Antibody variants against a cyclic nucleotide-binding domain

Our target is a cyclic nucleotide-binding domain-containing protein from Alphaproteobacteria: MADKETESWLKFDFFPAGTELIVQGRQAGGSFMVLKEGEVEVLRDGKFVSTIKQPGAIFGEMSVLLERPHSATVRAVTDVQLYVINDALAVLEAHPSWLLQIARLLAQRVNTTTAQLVALKSREAEEDDVLVLPTNVFSSWADPQI

We start from this antibody Fv: VH: QVQLQESGPGLVKPSETLSLTCTVSGFSDDYQNYHWVRQAPGKGLEWLGVIVNTGATVYNTPFTSRLTISVDTSKNQFSLKLSSVTAADTAVYYCARFDDGALAHWGQGTLVTVSS VL: EIVLTQSPDFQSVTPKEKVTITCRASQSVSDYLHWYQQKPDQSPKLLIKHASELVSGIPSRFSGSGSGTDFTLTINSLEAEDAATYYCQQIFSAPLTFGQGTKLEIK

Computed backbone of the complex, before any changes:
């Protein structure tokens, strides 16, 4: 009974395949999402960027943190179960260990993206390939320690 | 705190469109899932479809050509339209909302009879 | 579509007995299965979510168990007010489906 207030923000819901969970260019509503089950795809300017299936993957956090419109569309490929974190800044301020965990994951994303940009630069003379983002970032966030 | 109430005509003629509205106290602009479920007299529960209150819908396969679910956030309502009805569409219609992955909040239901 | 088959369809039971209702899924639904109670002329009421989580306010005589394809709702000491129809529901994949129902009556 007392414990349900400590977990009231950690709820998940079902979203059918084809649902546009985040729409590029739409203003952020103060929420981000964490994948619990299923597969989503990331699209930018209508083009496929990557697939995310790792439980615990986070999306929509950048728009919340930067207070900017969404930079990509995220669409359910399969039926998905998601944690939807509403009023995300308030939730993160109340849980600083989660905020540190997100900061570490974002730092790893910067490192990975930098390495991919270096690799892409060495291939510029060959072709104009789409950079594919790694899908394993944020994998630990959806399974918080109890 | 969340309350849902169905409203609409209780009698619809065959081949016409069944139209119902669900009014939601505590309607939210957060990501929320609103569902329609029906139950024919003496039968089990049948899921019709879902709308996310920000726009996305999915319908049960037999209804994809006849069913429209929509939302009007200014009135705290979501709606069901089922076209080309027959006697087989006679049922109690429920609106419901997900909470933590389950249909925790239901309206009281409204009987719609399809009869000439 | 995932078919949920409940057993039994109907049971007449004596108060204070233990009642077991089963739900079998045509394919794995993990623990994405819920149980509802529906009394005559009433809306369904959520009892158990995620196979085994008792909903706040539901009497502790109700319990759920199972994962994958085989699930069980148990009423440990039946009360007269438990006479109702019970439905399982999966939310693993659309279309979201219900079992056909199990009607419990009091002898």
């Amino acid at each position: 009974m007392a414990d349900k207030e400590t977990e009231s923000w950690l709820k998940f819901d079902f979203f059918p395949a084809g649902t546009e969970l985040i729409v590029q260019g739409r203003q952020a509503g103060g929420s981000f999402m964490v994948l619990k089950e299923g597969e989503v795809e990331v699209l930018r300017d209508g083009k496929f960027v990557s697939t995310i299936k790792q439980p615990g993957a986070i999306f929509g956090e950048m728009s919340v943190l930067l207070e900017r419109p969404h930079s990509a569309t995220v669409r359910a490929v399969t039926d998905v179960q998601l944690y939807v974190i509403n009023d995300a800044l308030a939730v993160l301020e109340a849980h600083p260990s989660w905020l540190l965990q997100i900061a570490r994951l974002l730092a790893q994303r910067v490192n990975t993206t930098t390495a991919q940009l270096v690799a892409l630069k060495s291939r510029e003379a060959e072709e104009d390939d789409v950079l594919v983002l790694p899908t394993n970032v944020f994998s630990s966030w959806a399974d918080p320690q109890i | 705190q969340v309350q849902l109430q169905e409203s609409g005509p209780g009698l619809v003629k065959p081949s016409e469109t069944l139209s119902l509205t669900c009014t939601v106290s505590g309607f939210s602009d957060d990501y929320q899932n609103y569902h329609w479920v029906r139950q024919a007299p003496g039968k089990g529960l049948e899921w019709l479809g879902v709308i996310v209150n920000t726009g996305a819908t999915v319908y049960n396969t037999p209804f994809t050509s006849r069913l429209t679910i929509s939302v009007d956030t200014s009135k705290n309502q979501f709606s069901l339209k089922l076209s080309s009805v027959t006697a087989a569409d006679t049922a109690v219609y429920y609106c419901a909302r997900f909470d933590d992955g389950a249909l925790a909040h239901w309206g009281q239901g409204t009987l719609v009879t399809v009869s000439s | 579509e995932i078919v949920l088959t409940q057993s039994p369809d109907f049971q007449s039971v004596t108060p204070k007995e233990k009642v077991t209702i089963t739900c079998r899924a045509s394919q794995s639904v993990s623990d994405y299965l819920h149980w509802y109670q529906q009394k005559p002329d009433q809306s369904p009421k959520l009892l158990i979510k995620h196979a085994s989580e008792l909903v706040s306010g539901i009497p502790s005589r109700f319990s759920g168990s199972g994962s994958g394809t085989d699930f069980t709702l148990t009423i440990n000491s039946l009360e007269a007010e438990d006479a109702a129809t019970y439905y399982c529901q999966q939310i693993f994949s659309a279309p979201l489906t219900f079992g056909q129902g199990t009607k419990l009556e009091i002898k």

The site centers on a target strand running from Phe12 to Phe15, flanked by Lys11 and Pro16. The heavy chain hydrogen-bonds to this strand and reaches toward target Met33. The light chain covers target Phe12 and Phe14 and meets a polar patch of Lys36, Glu37, Asp79 and Gln81.

Antibody residues are labelled heavy or light and numbered sequentially along each chain. Every structure here is a model, and every outcome is computed rather than measured. Each mutant is made from the best design so far, the working design, and compared with it.

We begin with light Ala94 to Val and light Leu96 to Val. Both original residues rest against target Phe14, and the alanine's backbone hydrogen-bonds to target Asp79. The predicted effect is strongly negative. No reliable pose emerges, so we can only suspect that valine, which branches close to the backbone, fits poorly at one or both positions.

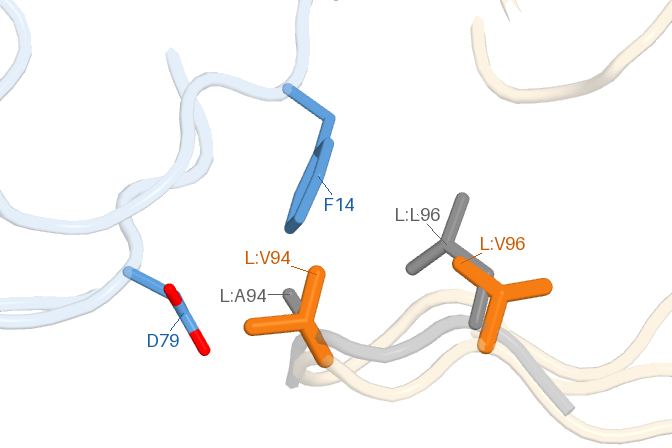
Light Ala94 to Val and Leu96 to Val near target Phe14 and Asp79, with old side chains gray, new ones orange and target residues blue. The close-ups each come from a single predicted structure, whose polar contacts are dashed; the text follows the consensus of the predictions, so the two can differ.

Next is light Ile91 to Phe, where the backbone hydrogen-bonds to target Gln81. This mutant is a far poorer predicted binder. Its placement is uncertain, but the ring may be too bulky to let that backbone stay in position.

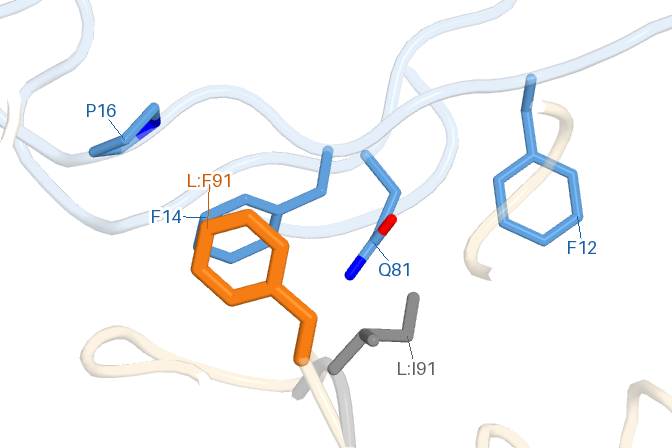
Light Ile91 to Phe, overlaid on the earlier pose, with target Phe12, Phe14 and Gln81.

Now we pair light Ile91 to Val, at that same backbone contact, with heavy Asp100 to Ile. The aspartate lies against target Lys11 and hydrogen-bonds to the backbone of target Phe12. The calculation strongly disfavors the pair and gives no dependable structure. An isoleucine side chain cannot make that bond, a plausible cost, though the valine may contribute.

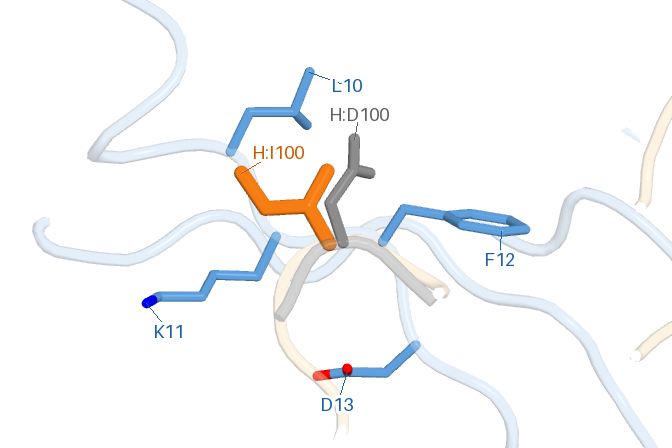
Heavy Asp100 to Ile beside target Lys11 and Phe12.

Consider heavy Asp30 to Glu with heavy Gly101 to Tyr. The aspartate grazes target Asn86, while the glycine's backbone hydrogen-bonds to target Asp13 and the Phe12 backbone. The modelled interaction gets much weaker, and the pose is unresolved. Such a close approach probably leaves no room for tyrosine, although the two mutations are not separated.

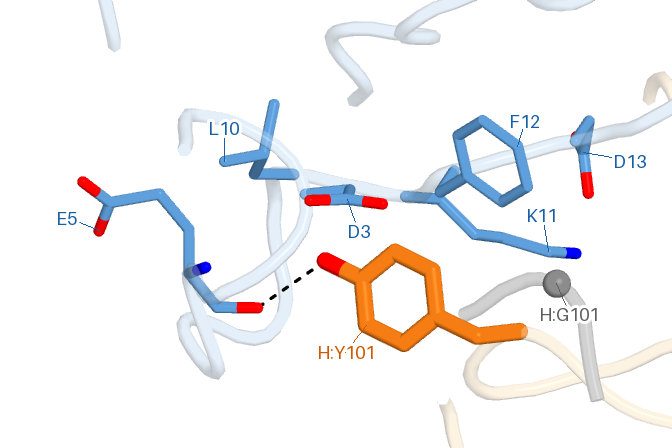
Heavy Gly101 to Tyr near target Lys11, Phe12 and Asp13.

Heavy Tyr31 to Leu replaces a ring that touches target Met33 and Val84 and hydrogen-bonds to the backbone of target Leu21. The predicted effect is positive, and this becomes the working design. Leucine nestles against target Phe15 and Met33. Nearby, heavy Asp30 gains a hydrogen bond to target Asn86, and heavy Val52 and Ala56 reach target Thr19. The smaller hydrophobic side chain seems to let both loops settle closer.

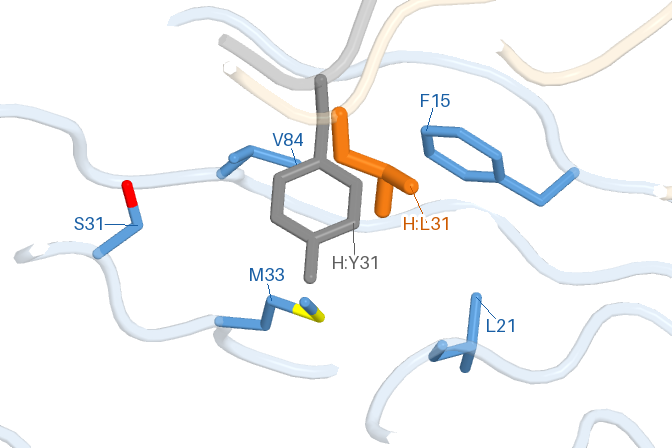
Heavy Tyr31 to Leu among target Phe15, Leu21, Met33 and Val84.

Heavy Val58 to Leu lengthens a side chain that sits against target Pro16. It is predicted to destabilize the complex greatly. Without a trustworthy pose, our best guess is that this contact depends on valine's compact shape.

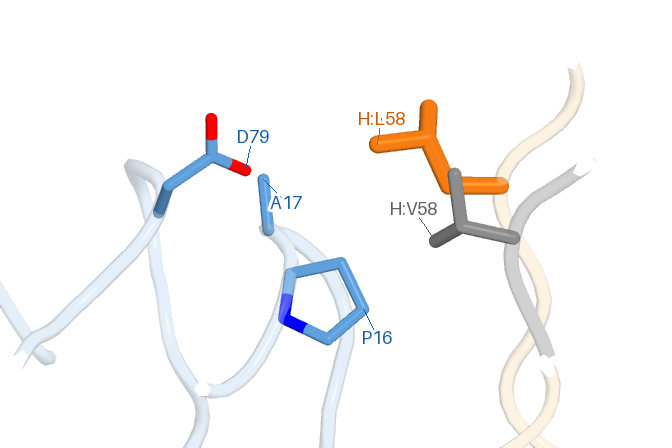
Heavy Val58 to Leu near target Pro16, Ala17 and Asp79.

Then come heavy Val52 to Leu and light Ala94 to Leu. The valine touches target Phe15, Pro16 and Thr19, and the alanine's backbone bonds to target Asp79. This is a much poorer predicted binder, with no settled placement. Either leucine could be crowding a close fit.

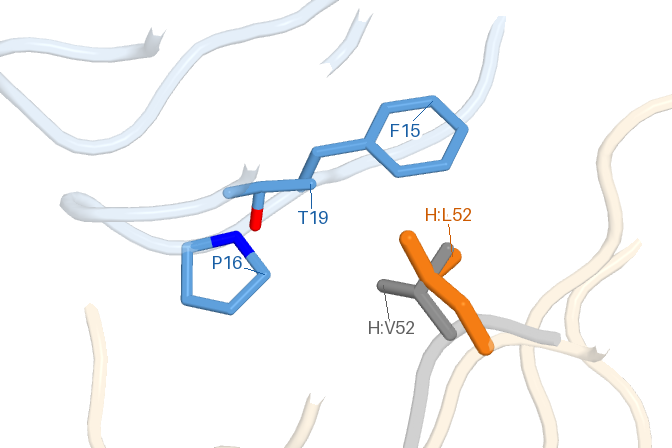
Heavy Val52 to Leu, overlaid on the earlier pose, with target Phe15, Pro16 and Thr19.

Take heavy Asn33 to Leu. Asparagine hydrogen-bonds to the backbone of target Phe14. The mutation is heavily disfavored by the calculation, and its contacts cannot be read reliably. Leucine is similar in size but lacks the amide, which suggests that the hydrogen bond matters.

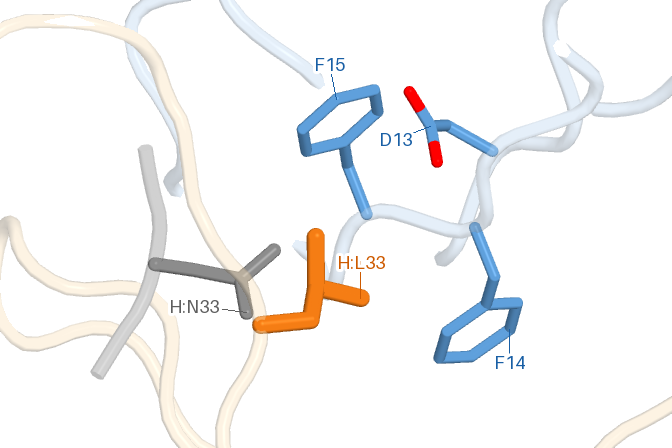
Heavy Asn33 to Leu beside target Asp13, Phe14 and Phe15.

The next mutant combines heavy Leu31 to Tyr with heavy Val58 to Tyr. Leucine contacts target Phe15 and Met33, and valine contacts target Pro16. The predicted effect is large and negative. Both tyrosines keep those partners, but heavy Asp30 loses target Asn86 and heavy Asp100 slips off target Lys11. Extra bulk may shift the heavy chain, consistent with the earlier results at both positions.

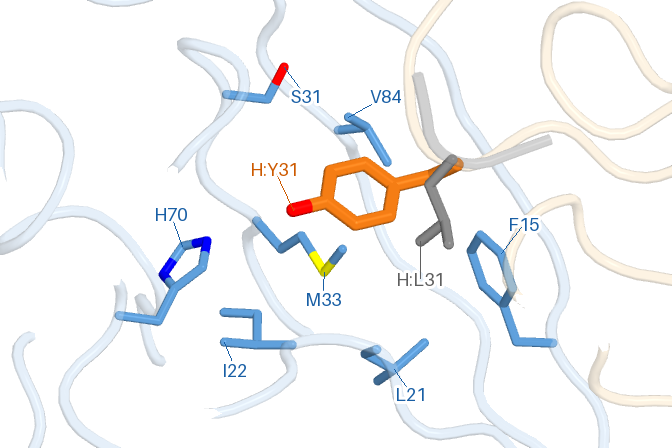
Heavy Leu31 to Tyr among target Phe15, Ser31, Met33 and Val84.

Now try heavy Phe98 to Ile with light Leu96 to Phe. Both original residues touch target Phe14, and the phenylalanine also meets target Asp13. The modelled interaction gets weaker. The new light-chain ring still reaches target Phe14, but isoleucine makes little contact, and heavy Gly101 loses its bond to target Asp13. Either mutation might disturb the fit along the strand.

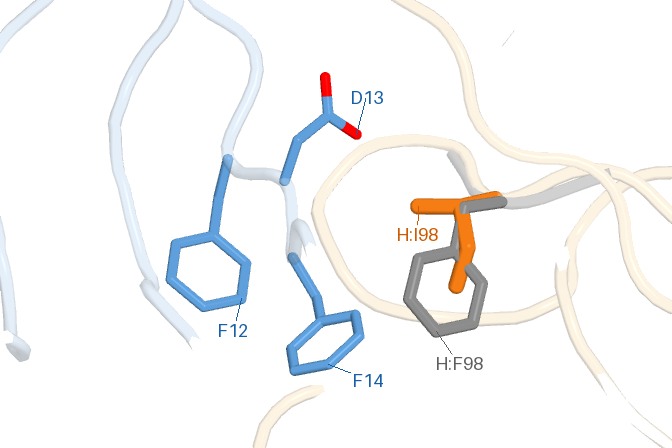
Heavy Phe98 to Ile beside target Phe12, Asp13 and Phe14.

Light Tyr32 to Val changes a residue that lies against target Phe12, Glu37 and Gln81 and hydrogen-bonds to target Lys36 and Glu37. The result is a poorer predicted binder. Valine retains only target Phe12. Light Asp31 picks up a salt bridge to target Lys36, apparently too little to replace tyrosine's reach and hydroxyl.

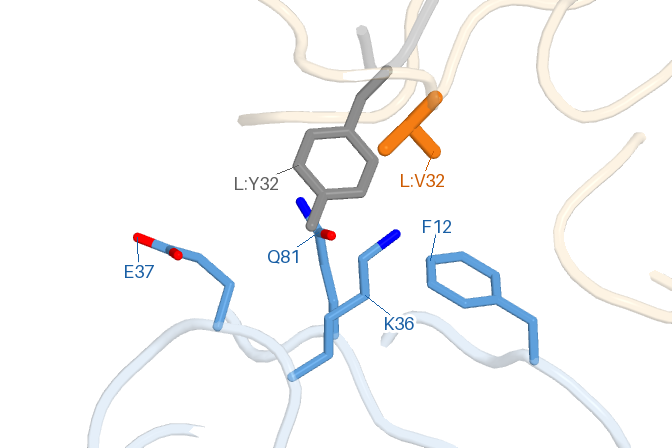
Light Tyr32 to Val with target Phe12, Lys36, Glu37 and Gln81.

We turn to light Ser30 to Lys and light Phe92 to Lys. Serine has no consistent partner, and phenylalanine only brushes target Phe14, Glu37, Asp79 and Gln81. The pair is predicted to stabilize the complex, and both join the working design. Each lysine forms a salt bridge with target Glu37, so complementary charge is the likely reason, though we cannot divide the credit.

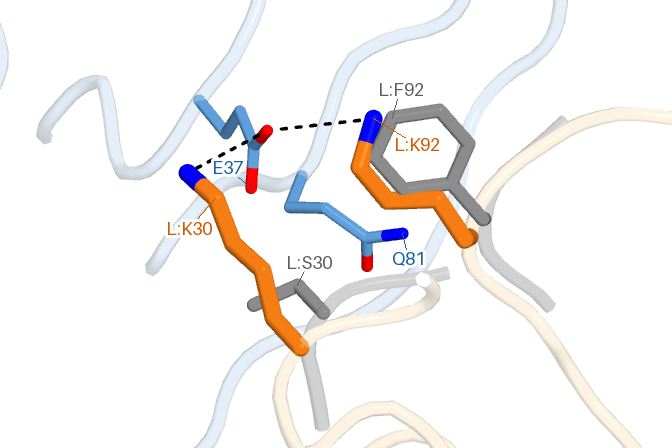
Light Ser30 to Lys and Phe92 to Lys near target Glu37 and Gln81.

Heavy Phe98 to Gly removes the ring lying against target Asp13 and Phe14. The calculation favors it, and we carry it forward. Glycine itself hardly meets the target, but heavy Asn33 and the backbone of heavy Asp99 gain hydrogen bonds to target Asp13, and light Ile91 reaches target Phe14. Removing the side chain may give these neighbors room that isoleucine did not.

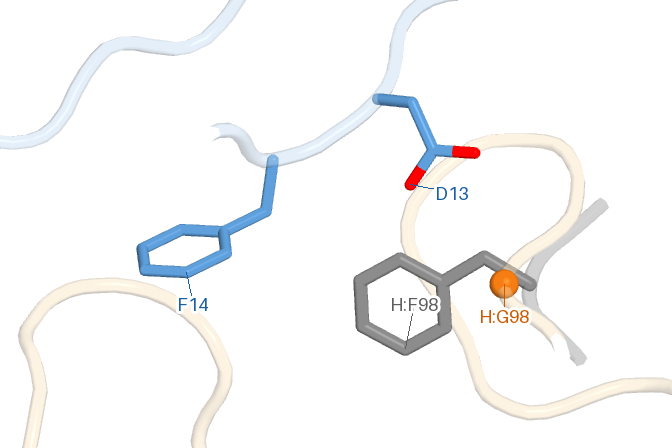
Heavy Phe98 to Gly beside target Asp13 and Phe14.

Next we make heavy Asp30 to Gln and heavy Leu31 to Trp. Aspartate hydrogen-bonds to target Asn86, and leucine touches target Phe15, Leu21 and Met33. The modelled interaction gets far weaker. Glutamine now bonds to target Ser31, while tryptophan keeps leucine's partners and adds target Val84 and a bond to the Leu21 backbone. Heavy Asp99 loses its bond to target Asp13, but the contacts do not readily explain so large a drop.

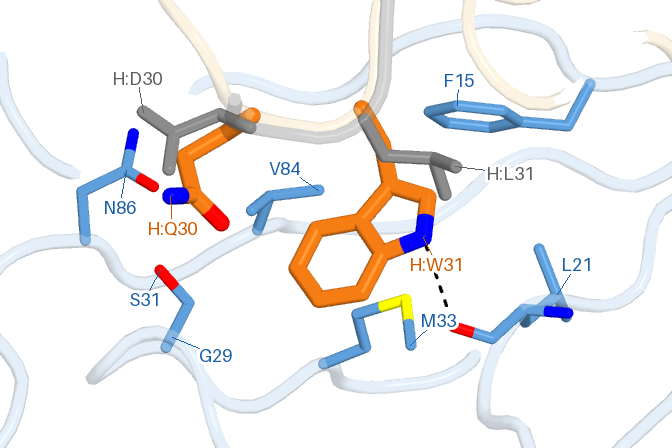
Heavy Asp30 to Gln and Leu31 to Trp near target Phe15, Leu21, Ser31, Met33 and Asn86.

Another mutant joins light Tyr32 to Val with light Leu96 to Phe. Tyrosine spans target Phe12 and the polar patch, and leucine touches target Phe14. The predicted effect is strongly negative. Valine again keeps only target Phe12, while the new ring stays on Phe14. The lost tyrosine bonds probably matter, and the larger ring may add strain.

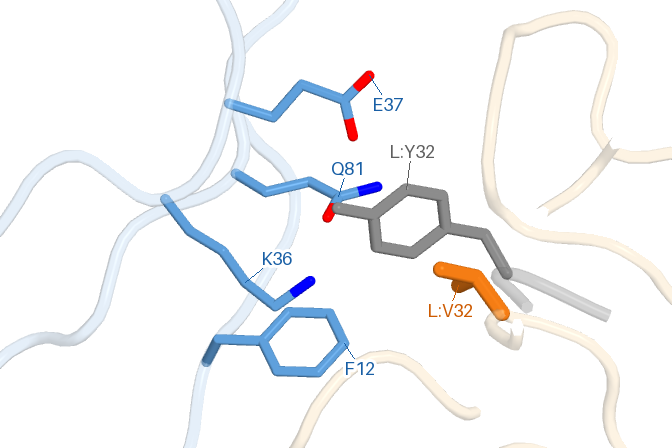
Light Tyr32 to Val beside target Phe12, Lys36, Glu37 and Gln81.

Now consider light Lys92 to Asn. In the current working design, this lysine only skims target Phe14, Glu37, Asp79 and Gln81. The mutant is disfavored by the calculation. Asparagine grazes just target Phe14 and Gln81, suggesting that positive charge helps near the two acidic residues even without a steady salt bridge.

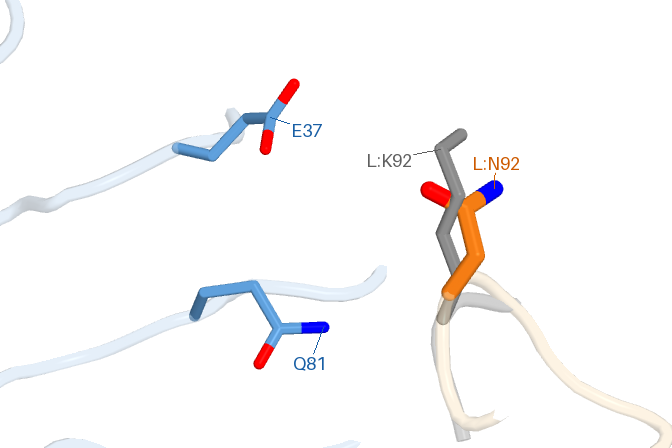
Light Lys92 to Asn near target Glu37 and Gln81.

The best design overall carries heavy Tyr31 to Leu, heavy Phe98 to Gly, light Ser30 to Lys and light Phe92 to Lys. It is a far better predicted binder than the start, with a confidently modelled interface.

Here is its sequence: VH: QVQLQESGPGLVKPSETLSLTCTVSGFSDDLQNYHWVRQAPGKGLEWLGVIVNTGATVYNTPFTSRLTISVDTSKNQFSLKLSSVTAADTAVYYCARGDDGALAHWGQGTLVTVSS VL: EIVLTQSPDFQSVTPKEKVTITCRASQSVKDYLHWYQQKPDQSPKLLIKHASELVSGIPSRFSGSGSGTDFTLTINSLEAEDAATYYCQQIKSAPLTFGQGTKLEIK

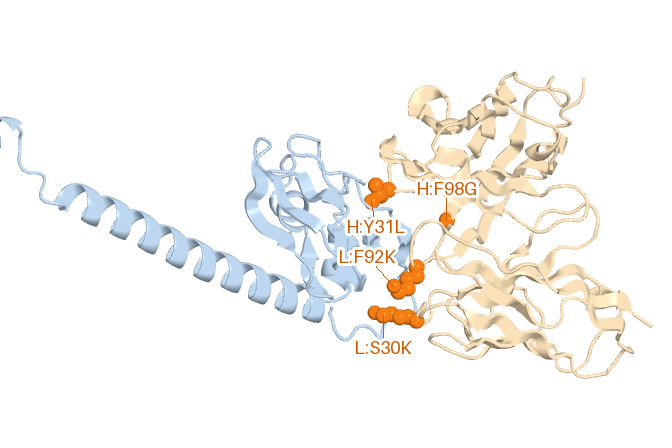
The final complex, with the target pale blue, the binder pale orange and side chains that differ from the start as orange spheres.

So what does this target want? The predictions favor close hydrogen bonding along its strand from heavy Asn33, Asp100 and Gly101, with heavy Asp99 pairing with target Lys11 and glycine leaving space at heavy 98. Around that, they favor modest aliphatic side chains: heavy Leu31 by target Phe15 and Met33, heavy Val52 and Val58 by target Pro16, and light Ile91 and Leu96 by target Phe14. At the polar patch, they favor keeping light Tyr32 and the small light Ala94, with lysines at light 30 and 92 near target Glu37. They argue against removing those hydrogen-bonding groups or enlarging the close-fitting residues, even when a bigger side chain appears to touch more of the target.